Mutational analysis of a minibinder against a Micromonospora ESX-1 secretion-associated protein

A methionine lies at the centre of the binding site on the target, an ESX-1 secretion-associated protein from Micromonospora, amid a long and largely hydrophobic helical surface. The starting design is a 94-residue minibinder that lays two helices, joined by a long loop, along this surface. All structures and binding outcomes described here are predicted rather than measured.

The target sequence is: MPSIHTASLRRLGEAFAEHSEQLDRDTKRVLLGLTLPSEVFPAYAATAPADYEQVRSGVEDVTVAMGKIFDTIGVALTRVAAHYEEMEEQQGSGFSYRDG

The starting binder sequence is: SNYDIILADLDILKEFIRNLWNIWEKASEENDDVVEEDDDDDDEEGDHDERSDRIEIEEDDKKLDNRFDDLEDKIDKLIDPIKKHKEEEEEEEE

Predicted complex (target, then binder):
Amino acid sequence: MPSIHTASLRRLGEAFAEHSEQLDRDTKRVLLGLTLPSEVFPAYAATAPADYEQVRSGVEDVTVAMGKIFDTIGVALTRVAAHYEEMEEQQGSGFSYRDG
Amino acid sequence: SNYDIILADLDILKEFIRNLWNIWEKASEENDDVVEEDDDDDDEEGDHDERSDRIEIEEDDKKLDNRFDDLEDKIDKLIDPIKKHKEEEEEEEE
Repeated sequence: MPSIHTASLRRLGEAFAEHSEQLDRDTKRVLLGLTLPSEVFPAYAATAPADYEQVRSGVEDVTVAMGKIFDTIGVALTRVAAHYEEMEEQQGSGFSYRDG
Repeated sequence: SNYDIILADLDILKEFIRNLWNIWEKASEENDDVVEEDDDDDDEEGDHDERSDRIEIEEDDKKLDNRFDDLEDKIDKLIDPIKKHKEEEEEEEE
């Protein structure tokens, strides 16, 4: 059985993976719905369509970057947890940690 | 009106940024909890690719905070002129 540290690492790795998946869904649902055609903007605001899209795209880029970071952390934590589980099996002792 | 559509979408973008920032801060706190439980496992090894990903989150945190601030500023700079023109158009309808 994994130690308390190993179980915590695995649980946190799964949480980061869930954060990454949620950000990906939110990006596709919310940010794509915020796209505005240039015809919506009044003619006096010649740069506003480009400025609006730049901001919308910038928010999308940050969301994607956060998702990648969370996915990387989740994979790394899961790999570390698996490594400790392998070491615990090599010790042949599931009771090496029974205090608490 | 079209002004209302644009302003509503800009408000949604601003709220989206704030939500992202809150998620980012919460995730950073969760990562700190793991490090404290591990008693500095990553200090002594340094060369493991898997562990360096956790260490690098501090640099990304500073970059993301700057990006959040920049995006909010850009949104505010878009909102102000659009509100002015909305008010001018409403006065013409009177």

Each step mutates the best design so far, initially the starting binder, and only improvements are carried forward. The first changes Phe16 to Val, Ala27 to Gly and Glu50 to Val. In the binder's first helix, Phe16 covers target Asp26, Val30, Leu31, Val59 and Thr63, and Ala27 meets target Phe16 and Phe70; Glu50, in the loop, has no stable partner. The variant is predicted to preserve affinity. Val16 and Gly27 only graze the surface, while Val50 reaches target Val80, possibly offsetting the lost packing.

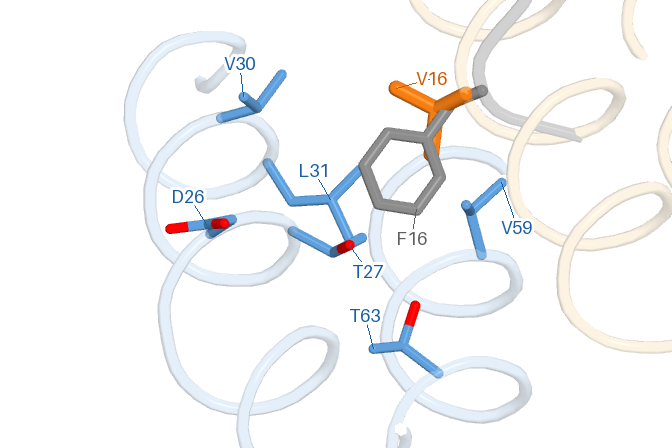
Binder Phe16 to Val beside target Val30, Leu31 and Val59, with the old side chain gray, the new one orange and target residues blue. The close-ups each come from a single predicted structure, whose polar contacts are dashed; the text goes by what most predictions agree on, which may be fewer bonds.

The second step combines Asn2 to Tyr, Ala27 to Arg and Phe68 to Leu. Asn2 hydrogen-bonds to the backbone of target Val40, Ala27 faces target Phe16 and Phe70, and Phe68, in the second helix, rests on target Val62 and Met66. The prediction flags this variant as probably indistinguishable from the start. Tyr2 loses the hydrogen bond, Arg27 keeps both aromatic partners and Leu68 retains only target Val62, suggesting some latitude at these positions.

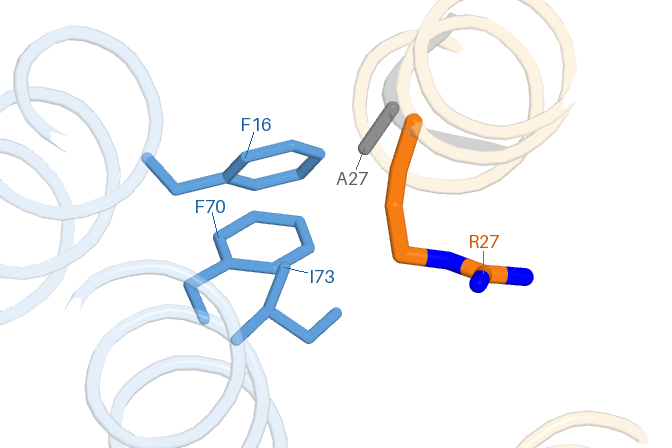
Binder Ala27 to Arg, with target Phe16, Phe70 and Ile73.

Next come Ile12 to Val, Leu20 to Lys and Lys74 to Phe, at positions touching target Leu34, Met66 and Val55, respectively. Together they render the binder far weaker in predicted binding. Val12 keeps its partner, Phe74 adds target Asp51 and Gln54, and Lys20 adds target Leu23 and a salt bridge to target Asp26. Burying a charge beside the methionine may cost more than the bridge repays, although that mutation is not tested alone.

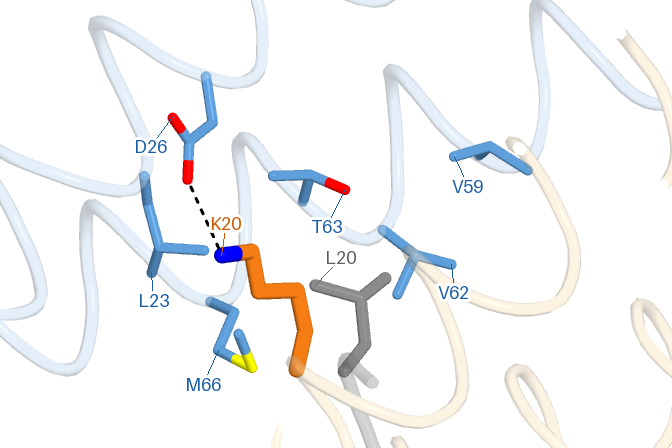
Binder Leu20 to Lys, with target Leu23, Asp26 and Met66.

Arg51 to Leu alters a loop residue with no lasting target contact. The mutation is computed to be affinity-preserving. Leucine finds no partner either, which probably explains the indifference.

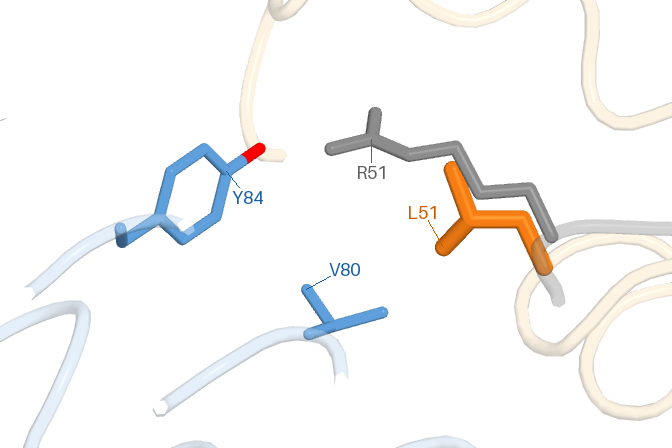
Binder Arg51 to Leu, with target Val80 and Tyr84.

Asp53 to Ala removes a loop charge that brushes target Thr72 and Ala76. Modelled binding is probably indistinguishable from that of the best design so far. Ala53 settles against target Ile73, and binder Asp49 forms a salt bridge with target Arg79, without evident benefit.

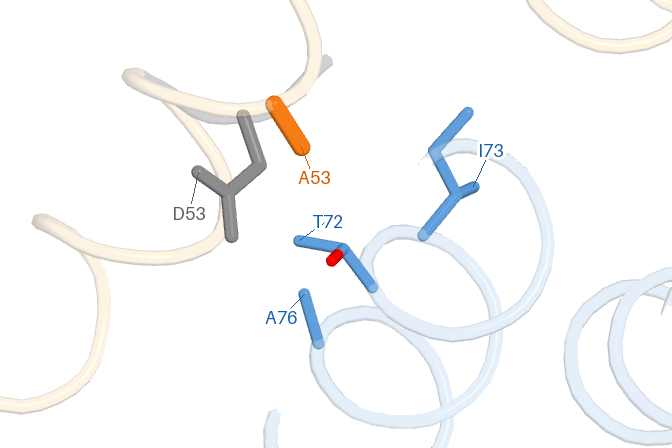
Binder Asp53 to Ala, with target Thr72, Ile73 and Ala76.

His85 to Phe exchanges a ring, late in the second helix, that lies against target Tyr44. It leaves the binder neither stronger nor weaker in predicted binding. Phenylalanine keeps the contact, so the histidine's polar atoms appear dispensable.

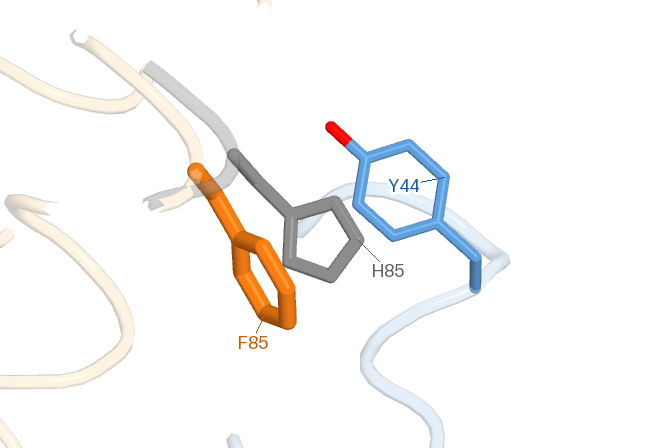
Binder His85 to Phe, with target Tyr44.

The following step joins Leu13 to Phe, Leu20 to Arg and Arg51 to Lys. Leu13 sits among target Leu34, Tyr52, Arg56 and Val59, Leu20 meets target Met66, and Arg51 is unengaged. The variant is predicted to lower affinity. Phe13 trades target Val59 for Leu31 and Val55, Arg20 adds target Leu23, and Lys51 stays free. Crowding at position 13 or charge at position 20 could be responsible.

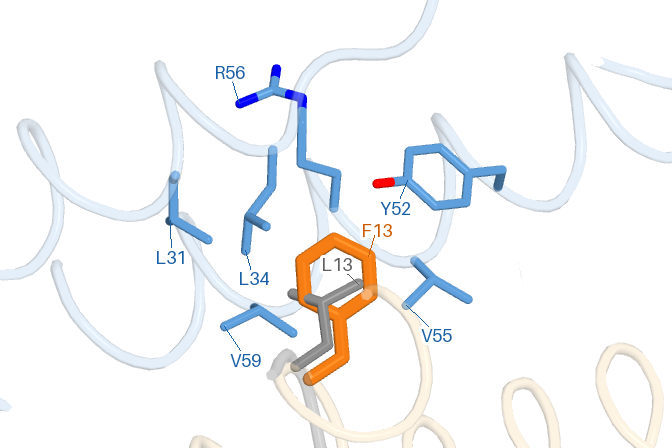
Binder Leu13 to Phe, with target Leu31, Leu34, Tyr52 and Arg56.

Ile17 to Met and Leu64 to Pro affect residues contacting target Val59 and Met66, respectively. The pair is flagged as probably unchanged in computed affinity. Both contacts persist, and Pro64 takes over target Ile69 from binder Asp60. Proline usually strains a helix, but may be tolerated this early in one.

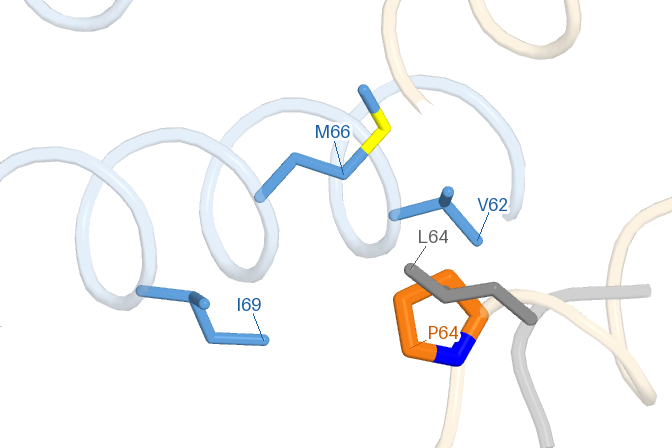
Binder Leu64 to Pro, with target Val62, Met66 and Ile69.

Ile17 to Arg then places a charge at the position touching target Val59. This renders the binder neither more nor less potent in modelled binding. Arg17 holds no stable contact, implying that the isoleucine contributes little.

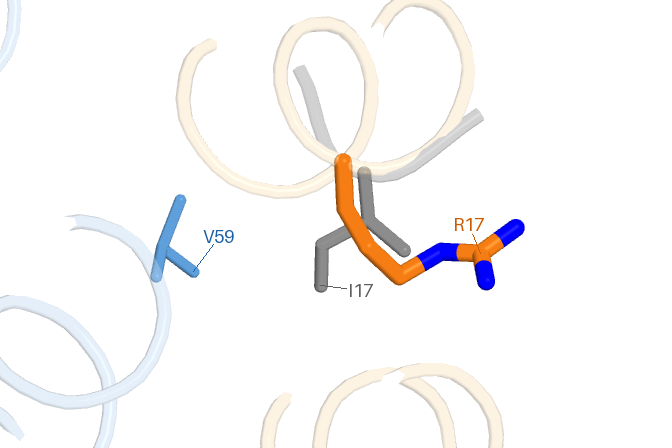
Binder Ile17 to Arg, with target Val59.

Asn31 to Trp is paired with Asp41 to Val. Asn31 skims target Leu12, Phe16 and Ile73, while Asp41, in the loop, hydrogen-bonds to target Tyr84. Predicted affinity is preserved. Trp31 lies across target Ile73, Ala76 and Leu77, and Val41 leans on the tyrosine. The added packing may be cancelled by lost hydrogen bonds, including that from binder Glu30 to target His19.

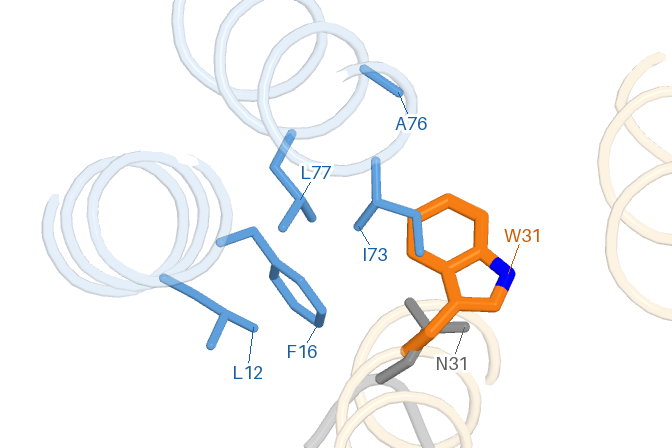
Binder Asn31 to Trp, with target Ile73, Ala76 and Leu77.

Phe68 to Trp enlarges the ring resting on target Val62 and Met66. The prediction marks it as probably looser than the best design so far. Tryptophan has the same partners, so the contacts do not explain the loss. Since leucine is tolerated here in the second step, a size limit is plausible.

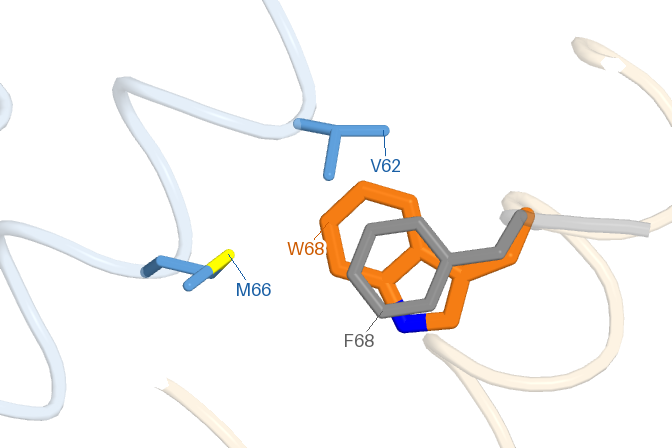
Binder Phe68 to Trp, with target Val62 and Met66.

Asp9 to Arg reverses the charge of a first-helix residue that touches target Leu34 and hydrogen-bonds to target Tyr52. It renders the binder more potent in predicted binding and is carried forward. Arg9 gives up the hydrogen bond but keeps both neighbours and reaches target Leu36. Its long aliphatic stem probably suits these leucines better than a short carboxylate does.

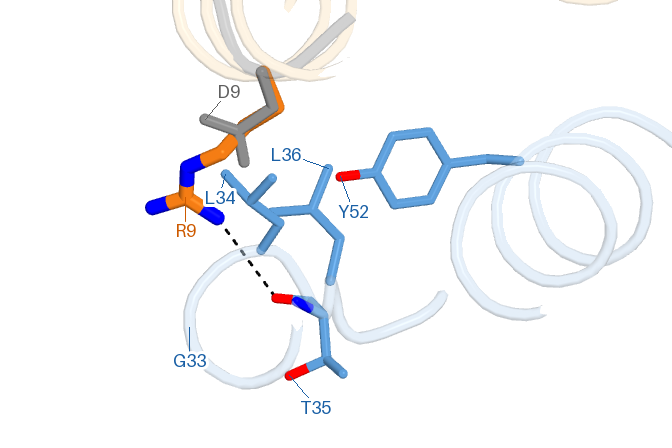
Binder Asp9 to Arg, with target Leu34, Leu36 and Tyr52.

On this background, Phe16 to Val returns alongside Ile23 to Leu. Binder Phe16 now covers target Thr27, Val30, Leu31 and Val59, and Ile23 meets target Met66 and Phe70. The variant is computed to enhance affinity, and both mutations are kept. Val16 again makes only glancing contact, whereas binder Leu23 adds target His19 and Leu23. Leucine's different branching may fit better, though neither mutation is isolated.

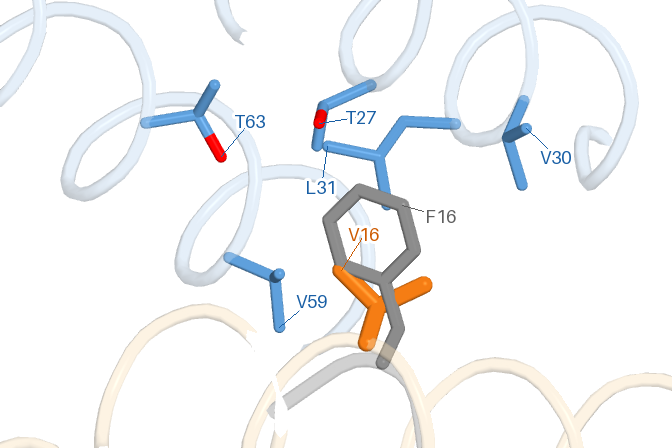
Binder Phe16 to Val, with target Thr27, Val30, Leu31 and Val59.

Ile57 to Val and Glu58 to Gln alter the loop, where Ile57 touches target Ile73 and Glu58 has no regular partner. Expected binding is probably indistinguishable from that of the best design so far, which stands. Neither new residue engages the target, suggesting that the isoleucine's contact is minor.

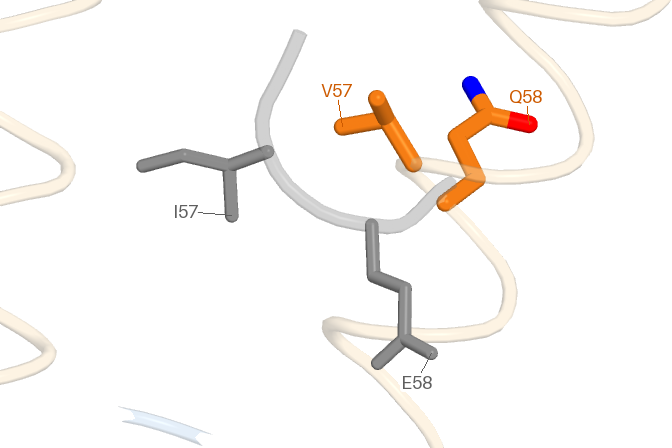
Binder Ile57 to Val and Glu58 to Gln, with the old binder laid onto the new pose and no target residue near enough to draw.

Leu13 to Glu is combined with Leu23 to Phe. Leu13 contacts target Leu34, Tyr52, Arg56 and Val59, and binder Leu23 contacts target His19, Leu23, Met66 and Phe70. The mutations make the binder weaker in modelled binding. Phe23 keeps the same partners, while Glu13 hydrogen-bonds to target Tyr52 but loses target Leu34 and Val59. Taken with the phenylalanine variant at position 13, this suggests a pocket suited to a medium aliphatic side chain.

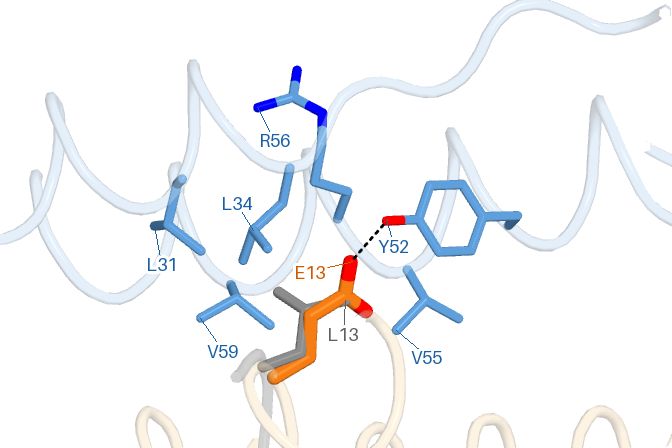
Binder Leu13 to Glu, with target Leu34, Tyr52, Arg56 and Val59.

Another step introduces Ala27 to Met, Val34 to Gln and Ile55 to Val. Ala27 meets target Phe16 and Phe70, Val34 scarcely reaches target Leu12, and Ile55, in the loop, rests on target Ile73 and Ala76. The variant is predicted to be affinity-enhancing and becomes the best design so far. Met27 adds target Ala15 and His19, Gln34 lies against target Leu9 and Leu12, and Val55 adds target Leu77; binder Asp53 also gains a hydrogen bond to target Tyr84. Fuller coverage of this end of the site is the likely shared cause.

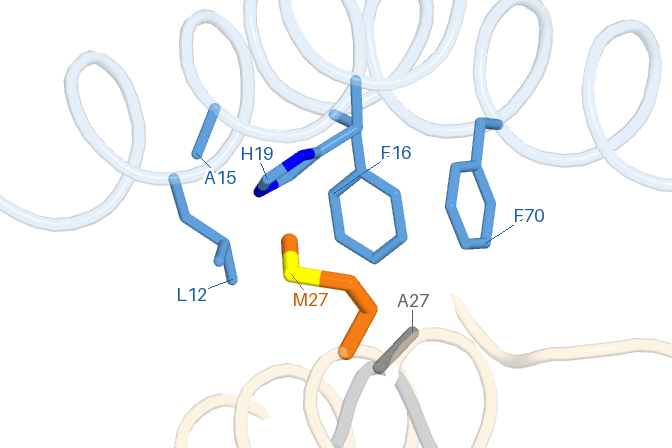
Binder Ala27 to Met, with target Ala15, Phe16, His19 and Phe70.

Met27 to Gly and Leu71 to His follow. Met27 spans target Ala15, Phe16, His19 and Phe70, and Leu71, in the second helix, covers target Gly58, Val59 and Val62. The prediction flags the pair as probably far looser. Gly27 keeps only faint contact, and His71 hydrogen-bonds to the backbone of target Gly58 but leaves target Val62. An emptied pocket and a polar ring on a nonpolar surface may both contribute.

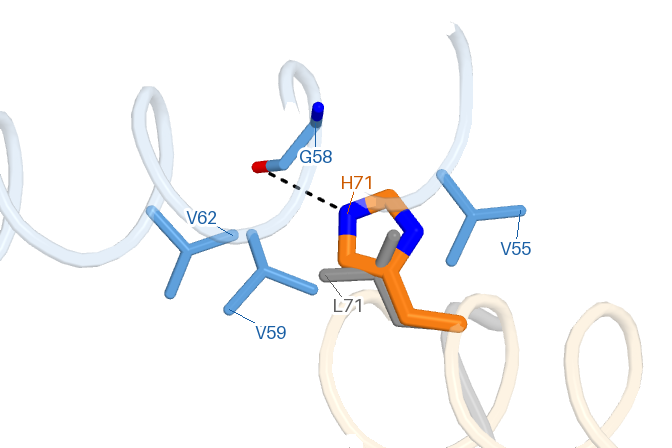
Binder Leu71 to His, with target Gly58, Val59 and Val62.

Gln34 to Asn, Leu64 to Gln and Leu78 to Phe are made together. Gln34 touches target Leu9 and Leu12, Leu64 target Val62 and Met66, and Leu78 target Asp51. They render the binder much less potent in computed binding. Asn34 loses target Leu9 and Gln64 merely brushes the surface, although Phe78 adds target Ala48 and Tyr52. Lost nonpolar packing at position 64, which proline preserves, is one plausible cause.

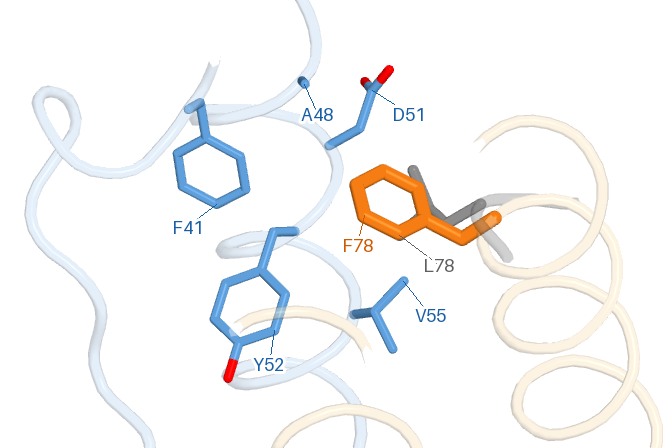
Binder Leu78 to Phe, with target Ala48, Asp51 and Tyr52.

Arg9 to Lys accompanies Met27 to Ile and Asp53 to Asn. Arg9 lies on target Leu34, Leu36 and Tyr52, Met27 on target Ala15, Phe16, His19 and Phe70, and Asp53 hydrogen-bonds to target Tyr84. The variant is predicted to be affinity-lowering. Lys9 bonds to the backbone of target Gly33 but leaves target Tyr52, Ile27 loses target Ala15, and Asn53 disengages. Each change is chemically conservative, but the losses probably accumulate.

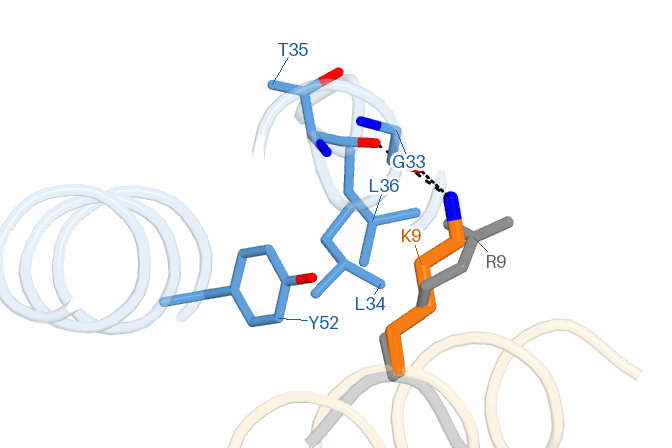
Binder Arg9 to Lys, with target Gly33, Leu34, Leu36 and Tyr52.

The best design overall therefore carries Asp9 to Arg, Phe16 to Val, Ile23 to Leu, Ala27 to Met, Val34 to Gln and Ile55 to Val. It is predicted to bind far better than the start, and its interface is modelled with confidence.

Its sequence is: SNYDIILARLDILKEVIRNLWNLWEKMSEENDDQVEEDDDDDDEEGDHDERSDRVEIEEDDKKLDNRFDDLEDKIDKLIDPIKKHKEEEEEEEE

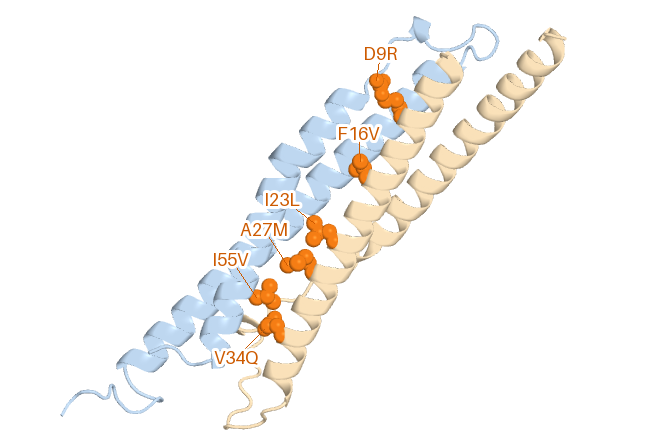
The final complex, with the target pale blue, the binder pale orange and side chains that differ from the start as orange spheres.

Against this target, the predictions favor continuous, mostly aliphatic packing along the binder's first helix. The clearest preference is for arginine at position 9, against target Leu34, Leu36 and Tyr52. Combined mutations point, less certainly, to leucine at positions 13, 20 and 23, methionine at 27 against target Phe16 and Phe70, and the reach of glutamine at 34. The second helix appears best served by nonpolar residues at 64, 68 and 71, around target Val62 and Met66. In the loop, Val55 and Asp53 supply the favored contacts, while binder positions 16, 17, 51, 57 and 85 accept the substitutions tried.

The predictions disfavor tryptophan at binder position 68 and, on the evidence of combined mutations, charge at 13 or 20, an aromatic ring at 13, polar residues at 64 or 71, and shortening Met27 or Gln34. A new hydrogen bond or salt bridge appears in several variants with weaker predicted binding, so such bonds seem a poor exchange for well-fitted hydrophobic contact on this surface.